The target was a Myb-like domain-containing protein from Alphaproteobacteria.

Target sequence: MRSRYGKWSEEELKQLAAIVAAGYTPFRAAAKFKRSIESCRSQARKMGVPFENLQTKRRNILAKCAAAEKALAR

Starting nanobody sequence: QVQLVESGGGLVQAGGSLRLSCAASGRGFSIAEMGWFRQAPGKEREFVAAITVIFDDTYYADSVKGRFTISRDNAKNTVYLQMNSLKPEDTAVYYCAAEVVTLRGGRAYYYEYWGQGTQVTVSS

Here is the predicted structure of the unmutated complex.
Amino acid sequence: MRSRYGKWSEEELKQLAAIVAAGYTPFRAAAKFKRSIESCRSQARKMGVPFENLQTKRRNILAKCAAAEKALAR
Amino acid sequence: QVQLVESGGGLVQAGGSLRLSCAASGRGFSIAEMGWFRQAPGKEREFVAAITVIFDDTYYADSVKGRFTISRDNAKNTVYLQMNSLKPEDTAVYYCAAEVVTLRGGRAYYYEYWGQGTQVTVSS
């Protein structure tokens, strides 16, 4: 059972990393998990996948698509 | 560790429709994003559509907007590509791809997996 102030479950950690990978903000993560923004940000950092500026980062599928279509990405 | 299997390809007349499916199987992973790419003979692989798993946001290449729809089944690790108003230039091998997350030693790692592809042929 998930705790608002307790440990993150393994499932929550996988989902948090997936949210970071997809380029969402810590605000969206906080809303989903019903945890503070700082808790989500700190946990992502502990897992080695800190949140990044959403405008500058998309994960590998879209990044590879953009690289493969360089002439179209401007 | 993760296996992606595409299905639903085939031969169809211009103006017709096809629905592709991609099922992800395996253990110890969470999917961040799934999508479709295609490659016509003699051309580079190009992006078609993608969907994020947690929030279901969708993205499309300009060439397919309004004609193709990506969706997924919340109960399954399966993504679908509904292709309507097909044109001969949509002829290609369509590949499913997924970005997945695993945990090891308290850290998260990302991996990219690809299916073997399914042929779509649109005749005029």

All structures and binding effects here were computed and would need confirmation by experiment.

The first variant carried Y110V in CDR3. The binder's Tyr110 hydrogen-bonded to the backbone of target Ala17 and lay against Ala17, Ala21, Val49 and Arg59. Predicted affinity following Y110V turned out about unchanged, so the starting design remained the parent sequence. Valine kept only the Ala21 contact and the binder shifted, which may have offset the loss of the ring and its hydrogen bond.

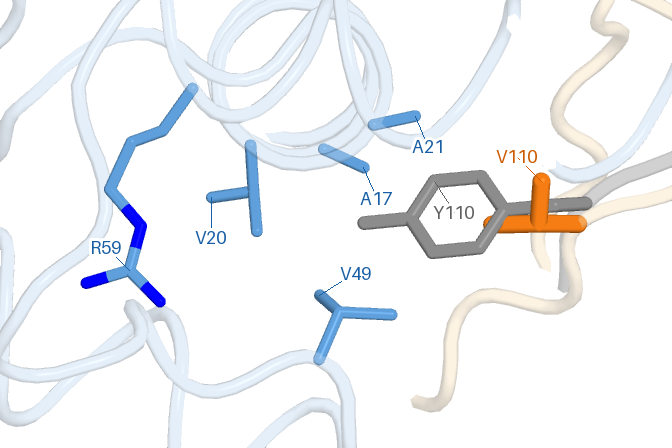
Y110V is shown with the old side chain in gray, the new one in orange, and target Ala17, Val20, Ala21, Val49 and Arg59 in blue. Throughout, dashed lines are the polar contacts of just the one model drawn; the text goes by what most predictions agree on, which may be fewer bonds.

S30Y+Y59E changed Ser30 in CDR1, which touched target Lys14, and Tyr59 in CDR2, which rested on target Leu62. Per the model, binding moved downward relative to the parent sequence, and both swaps were dropped. The variant could not be placed reliably on the target, so its contacts were unknown. A charge beside a leucine may have been costly, but neither swap could be blamed alone.

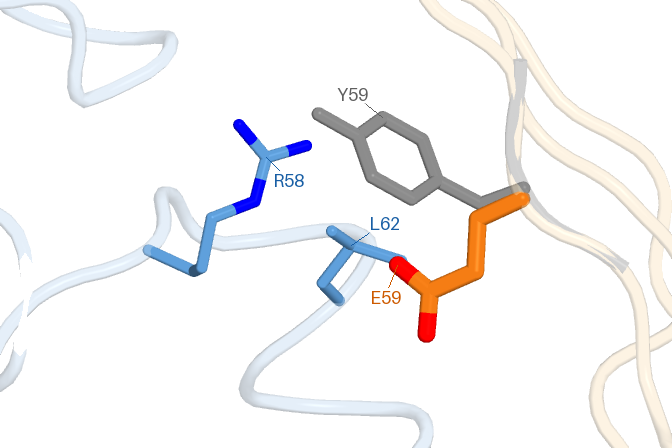
Y59E is laid onto the parent sequence's pose, beside target Arg58 and Leu62.

S30F+I54V again replaced Ser30, next to target Lys14, along with CDR2's Ile54, which sat among target Gln15, Ala18, Ile19 and Lys32. Swapping in the pair left the nanobody a stronger predicted binder, and this variant became the parent sequence. In a shifted pose, Phe30 covered target Lys14, Gln15 and Ala18, while Val54 kept all its predecessor's partners except Ala18. The ring plausibly buried more of the target helix, although the two swaps were not tested separately.

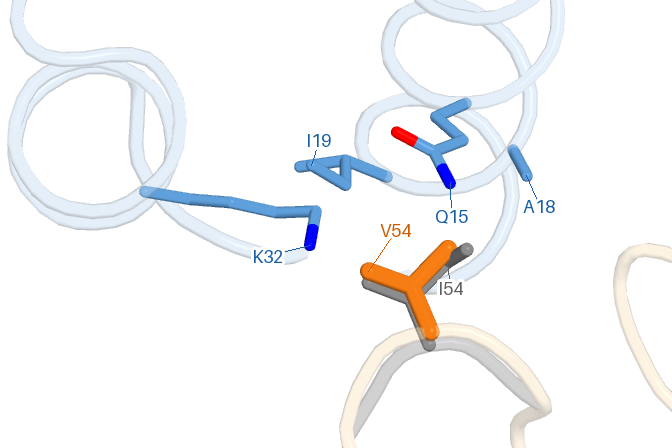
I54V is shown with target Gln15, Ala18, Ile19 and Lys32.

E33M replaced a CDR1 glutamate that, in the new parent sequence, only grazed target Ile61. Computed affinity following E33M turned out higher, and the swap was carried forward. Met33 made fuller contact with Ile61. A flexible, nonpolar side chain probably suited this hydrophobic neighborhood better than a carboxylate, which is costly to remove from water without a charged partner.

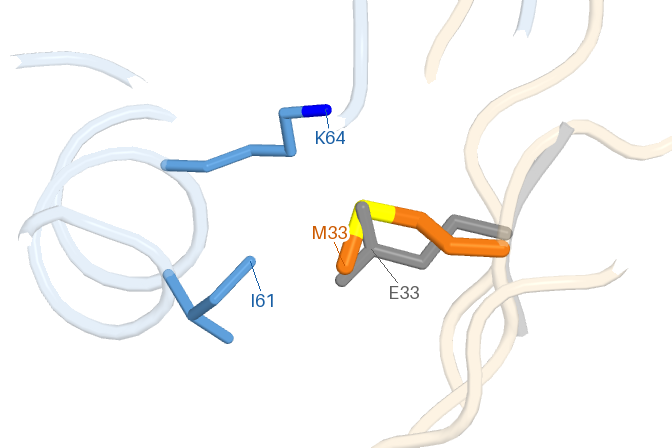
E33M appears beside target Ile61 and Lys64.

E112D shortened CDR3's Glu112, which had slight contact with target Lys64. Modelled binding moved sharply downward, and the swap was discarded. Aspartate found no stable partner, the binder shifted, and its Met33 came away from target Ile61. The penalty may have reflected that wider rearrangement more than the loss of a faint contact.

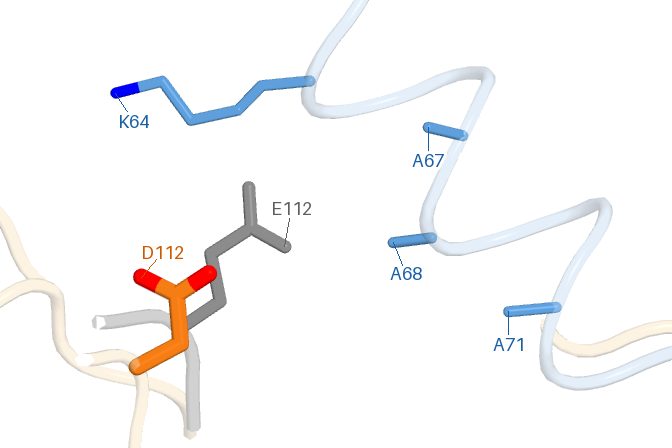
E112D is drawn with target Lys64, Ala67, Ala68 and Ala71.

Y111S removed the ring of CDR3's Tyr111, which had no persistent contact with the target. Swapping in serine left a much weaker predicted binder, so tyrosine stayed. Ser111 brushed target Thr25, and the nanobody adopted a different pose. The tyrosine may have supported the shape of the loop, as a residue can do without touching the target.

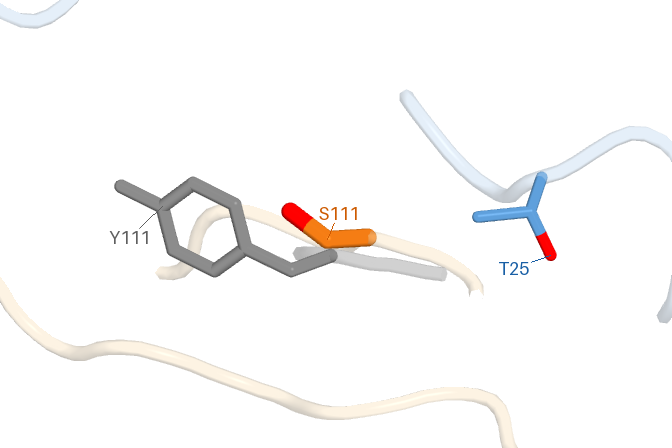
Y111S is shown near target Thr25, with the old binder laid onto the new pose.

E99L replaced CDR3's Glu99, which by then made only glancing contact with target Ala21. Predicted affinity following E99L turned out higher, and the swap joined S30F, I54V and E33M in the parent sequence. Leu99 lightly touched target Ala21 and Leu62, while the binder's Met33 lost its contact with target Ile61. These contacts hardly explained the gain, which may have come from removing a poorly paired charge from nonpolar surroundings.

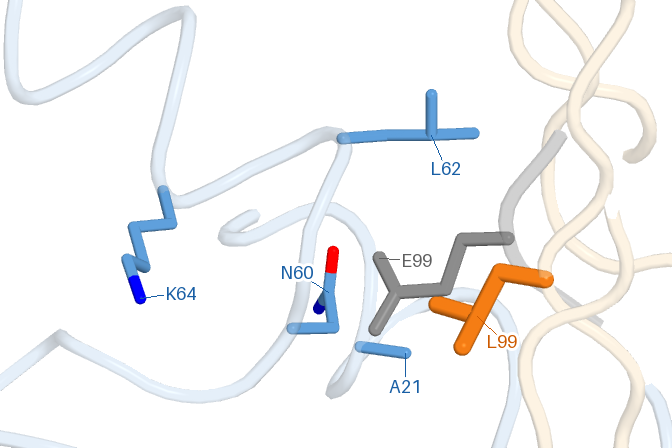
E99L appears with target Ala21, Asn60, Leu62 and Lys64.

A97L enlarged Ala97 at the base of CDR3, which just reached target Leu62. Per the model, binding moved neither clearly up nor down, and alanine was retained. Leu97 held no consistent contact with the target, suggesting that its extra bulk added no useful surface.

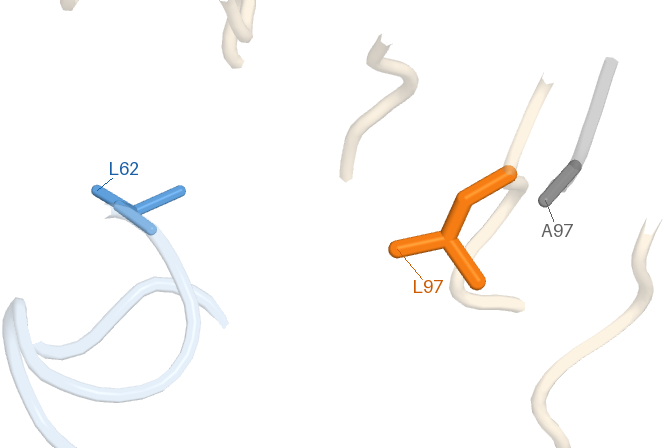
A97L is shown beside target Leu62.

R107H altered CDR3's Arg107, which leaned on target Met47. Swapping in histidine left an about equally good predicted binder, and the parent sequence stood. His107 also lay against Met47, so this contact apparently needed neither the length nor the full positive charge of arginine.

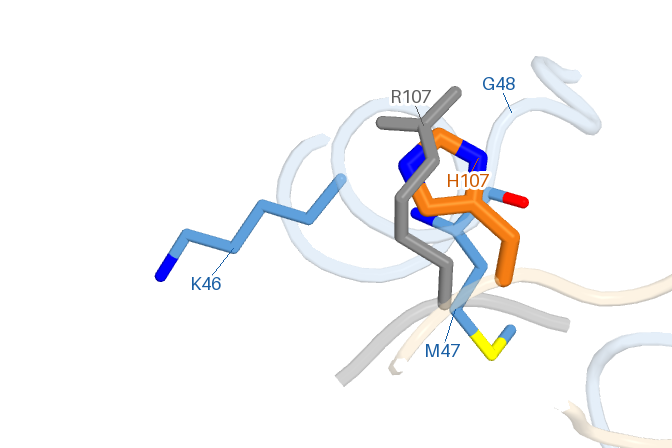
R107H is drawn with target Lys46, Met47 and Gly48.

L103I moved the branch point of CDR3's Leu103, which rested against target Leu13 and Lys14. Computed affinity turned out essentially unchanged, and leucine was kept. Ile103 had the same partners, and the binder's Met33 regained target Ile61 without evident benefit. This stretch of helix seemed to accept either aliphatic shape.

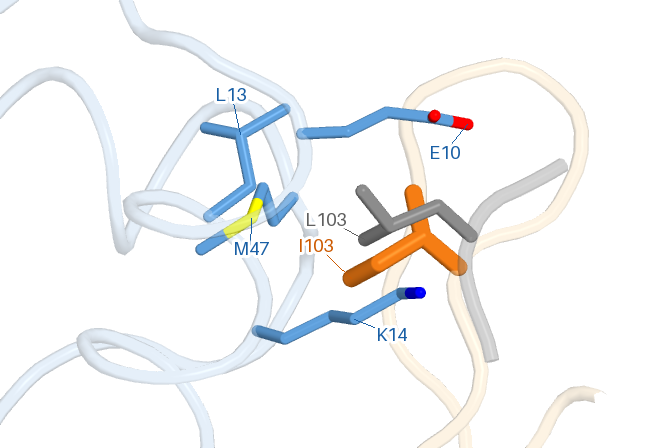
L103I appears among target Glu10, Leu13, Lys14 and Met47.

F55L+L99I changed CDR2's Phe55, nestled among target Ile19, Tyr24, Arg28 and Lys32, and CDR3's Leu99, which skimmed target Ala21 and Leu62. Modelled binding hardly moved relative to the parent sequence, and neither swap was adopted. Leu55 kept the ring's partners, Ile99 grazed only Ala21, and the binder's Tyr110 gained a hydrogen bond to the backbone of that alanine. Hydrophobic bulk may have mattered more than aromaticity at position 55, though the swaps could have offset each other.

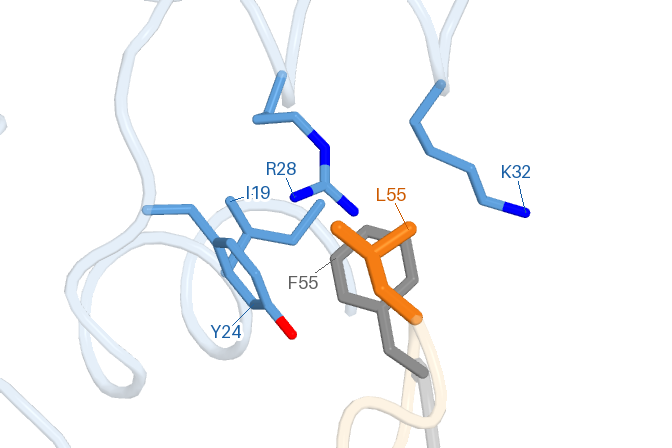
F55L is shown with target Ile19, Tyr24, Arg28 and Lys32.

Y110L revisited the binder's Tyr110, still hydrogen-bonded to the backbone of target Ala17 and in contact with Ala17, Ala21 and Val49. Swapping in leucine left the nanobody about as good a binder in the prediction, so tyrosine remained. Leu110 held on to Ala21 and Val49, and the binder's Leu99 settled against Ala21. As with valine earlier, the hydrogen bond appeared dispensable.

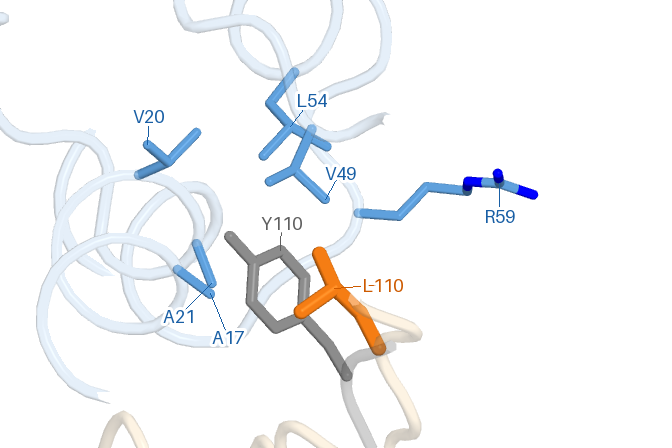
Y110L is drawn with target Ala17, Val20, Ala21, Val49, Leu54 and Arg59.

E112L removed the charge of the binder's Glu112, which in this parent sequence brushed target Ile61. Predicted affinity following E112L turned out much the same, and the swap was set aside. Leu112 and the binder's Trp114 both met target Glu69, while its Met33 and Tyr59 picked up target Ile61. The added contacts brought no clear gain, perhaps because nonpolar side chains were indifferent partners for a glutamate.

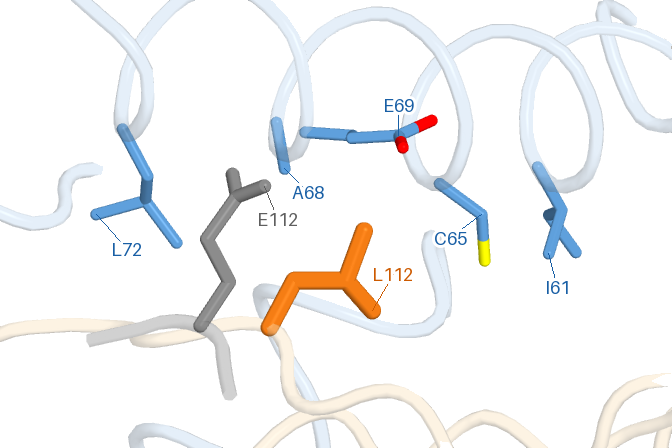
E112L appears with target Ile61, Cys65, Ala68, Glu69 and Leu72.

A32R+V101I enlarged CDR1's Ala32, which touched target Ala18, and CDR3's Val101, which touched target Ala17 and Ala18. Per the model, binding moved steeply downward, and the pair was rejected. Both new residues kept those partners, but the pose shifted and the binder's Phe30 lost Ala18. Alanines let a helix be approached closely, so extra bulk probably disturbed a snug fit. Either swap, or both, could have been responsible.

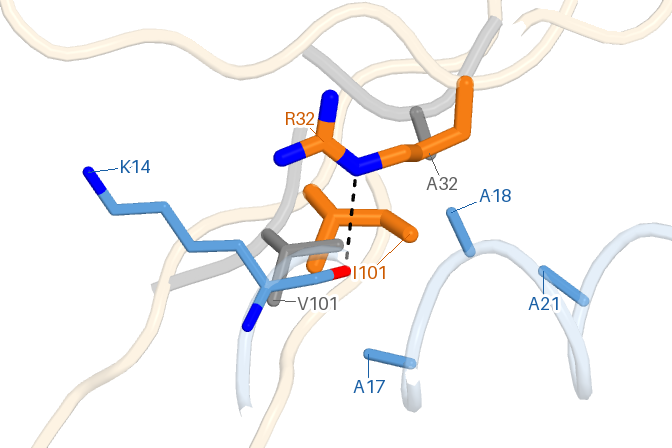
A32R+V101I is shown against target Lys14, Ala17, Ala18 and Ala21.

V54T+E112D changed the binder's Val54, which contacted target Gln15, Ile19 and Lys32, and its Glu112, at the fringe of target Ile61. Swapping in both left a comparable predicted binder, and the parent sequence was kept. Thr54 lost Gln15, whereas Asp112 lay against target Asn60 and hydrogen-bonded to it and to the Ile61 backbone. The binder's Phe37 also gained Ile61, and its Tyr59 reached target Ala66 and Lys70. E112D had been very damaging alone in an earlier parent sequence, so its effect seemed to depend on context, which now included Leu99 and Thr54.

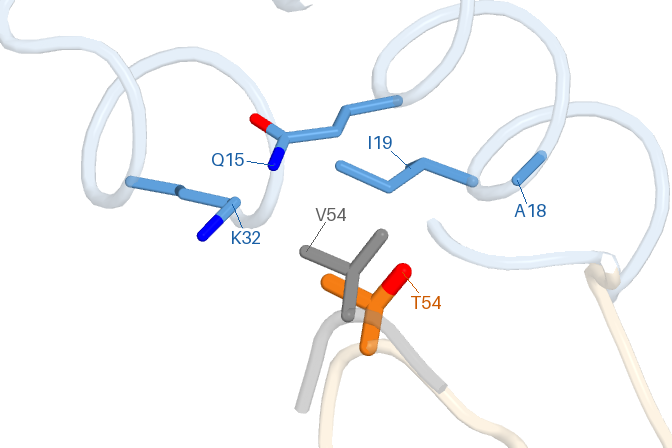
V54T is drawn with target Gln15, Ala18, Ile19 and Lys32.

M33W put a large ring in place of the binder's Met33, which now lay against target Ala22 and Leu62. Computed affinity following M33W turned out about unchanged, and methionine stayed. Trp33 instead contacted target Ile61 and hydrogen-bonded to the backbone of target Arg59. The site apparently accommodated different uncharged, largely hydrophobic side chains, with one set of contacts traded for another.

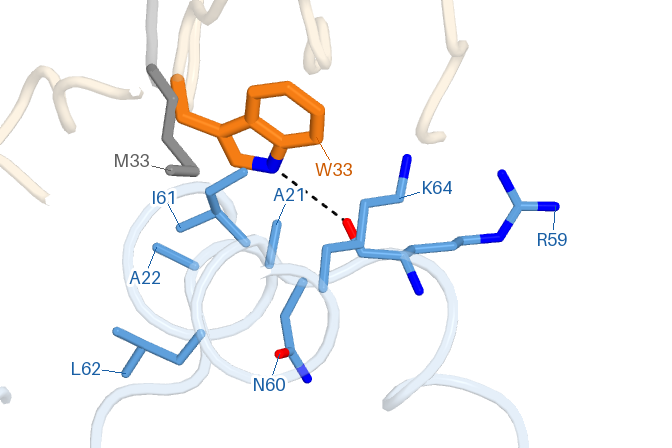
M33W appears with target Ala21, Ala22, Arg59, Asn60, Ile61, Leu62 and Lys64.

Y59I replaced CDR2's Tyr59, now only in marginal contact with target Tyr24. Modelled binding moved neither appreciably up nor down, and the swap was not kept. Ile59 had no lasting contact with the target, and there had probably been little to lose here in this pose.

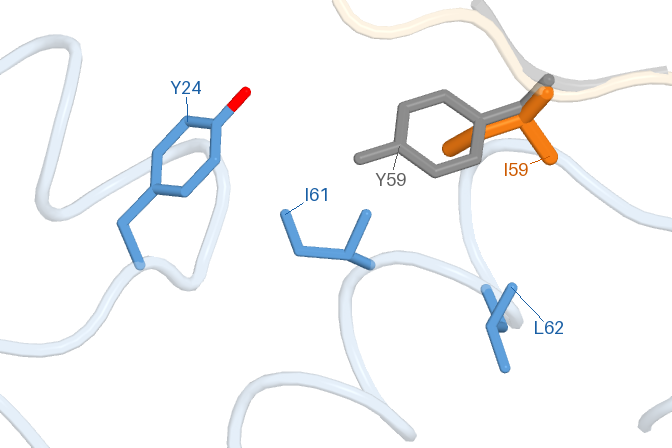
Y59I is shown with target Tyr24, Ile61 and Leu62.

A97N introduced a polar amide at the binder's Ala97, which lightly touched target Leu62. Swapping in asparagine left a binder of similar predicted strength, and the parent sequence stood. Asn97 found no regular partner, the pose shifted, and the binder's Tyr110 gained a hydrogen bond to the backbone of target Ala21. With leucine also neutral, position 97 seemed to contribute little directly.

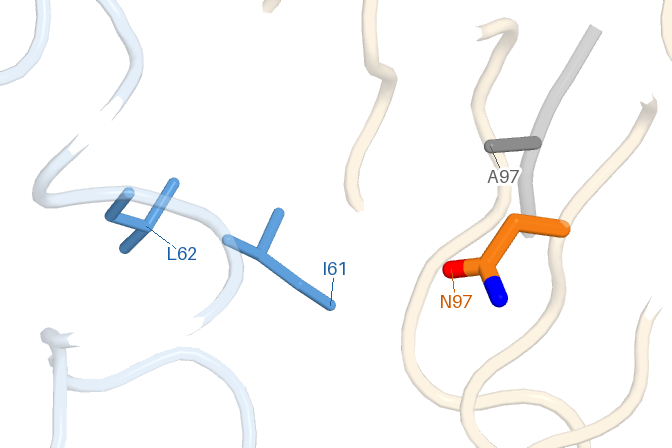
A97N is drawn beside target Ile61 and Leu62.

The best design overall carried S30F+E33M+I54V+E99L. It was predicted to bind far better than the starting nanobody, with moderate confidence in the modelled interface.

Final sequence: QVQLVESGGGLVQAGGSLRLSCAASGRGFFIAMMGWFRQAPGKEREFVAAITVVFDDTYYADSVKGRFTISRDNAKNTVYLQMNSLKPEDTAVYYCAALVVTLRGGRAYYYEYWGQGTQVTVSS

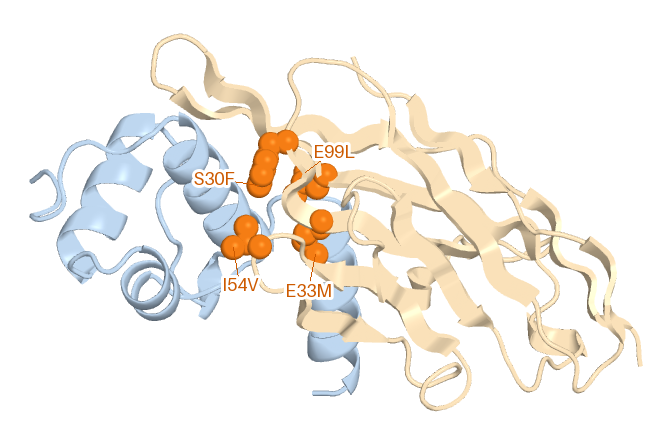
The whole final complex is shown with the target in pale blue, the binder in pale orange and the side chains that differ from the start as orange spheres.

The predictions favored a close, mostly nonpolar fit along the target helix from Leu13 to Ala22. The binder supplied it with an aromatic Phe30, compact Ala32 and Val101 facing the target's alanines, and aliphatic residues at 54 and 103. They also favored uncharged, hydrophobic side chains over glutamate at binder positions 33 and 99, near target Ile61 and Leu62, while framework Phe37 and Phe47 covered the patch formed by target Leu62 and Cys65.

In CDR2, phenylalanine or leucine at 55 fitted among target Ile19, Tyr24, Arg28 and Lys32. The binder's Thr52 and Asp57 hydrogen-bonded to target Tyr24, Asp57 formed a salt bridge with target Arg28, and CDR3's Ala108 paired backbone to backbone with target Met47, though none of these polar anchors was tested by a swap. Binder positions 97, 107 and 110 tolerated the alternatives tried.

The predictions argued against enlarging binder positions 32 and 101 together, combining Tyr30 with Glu59, or shortening Glu112 without regard to its surroundings. They also favored keeping the binder's Tyr111, even though it had no steady hold on the target.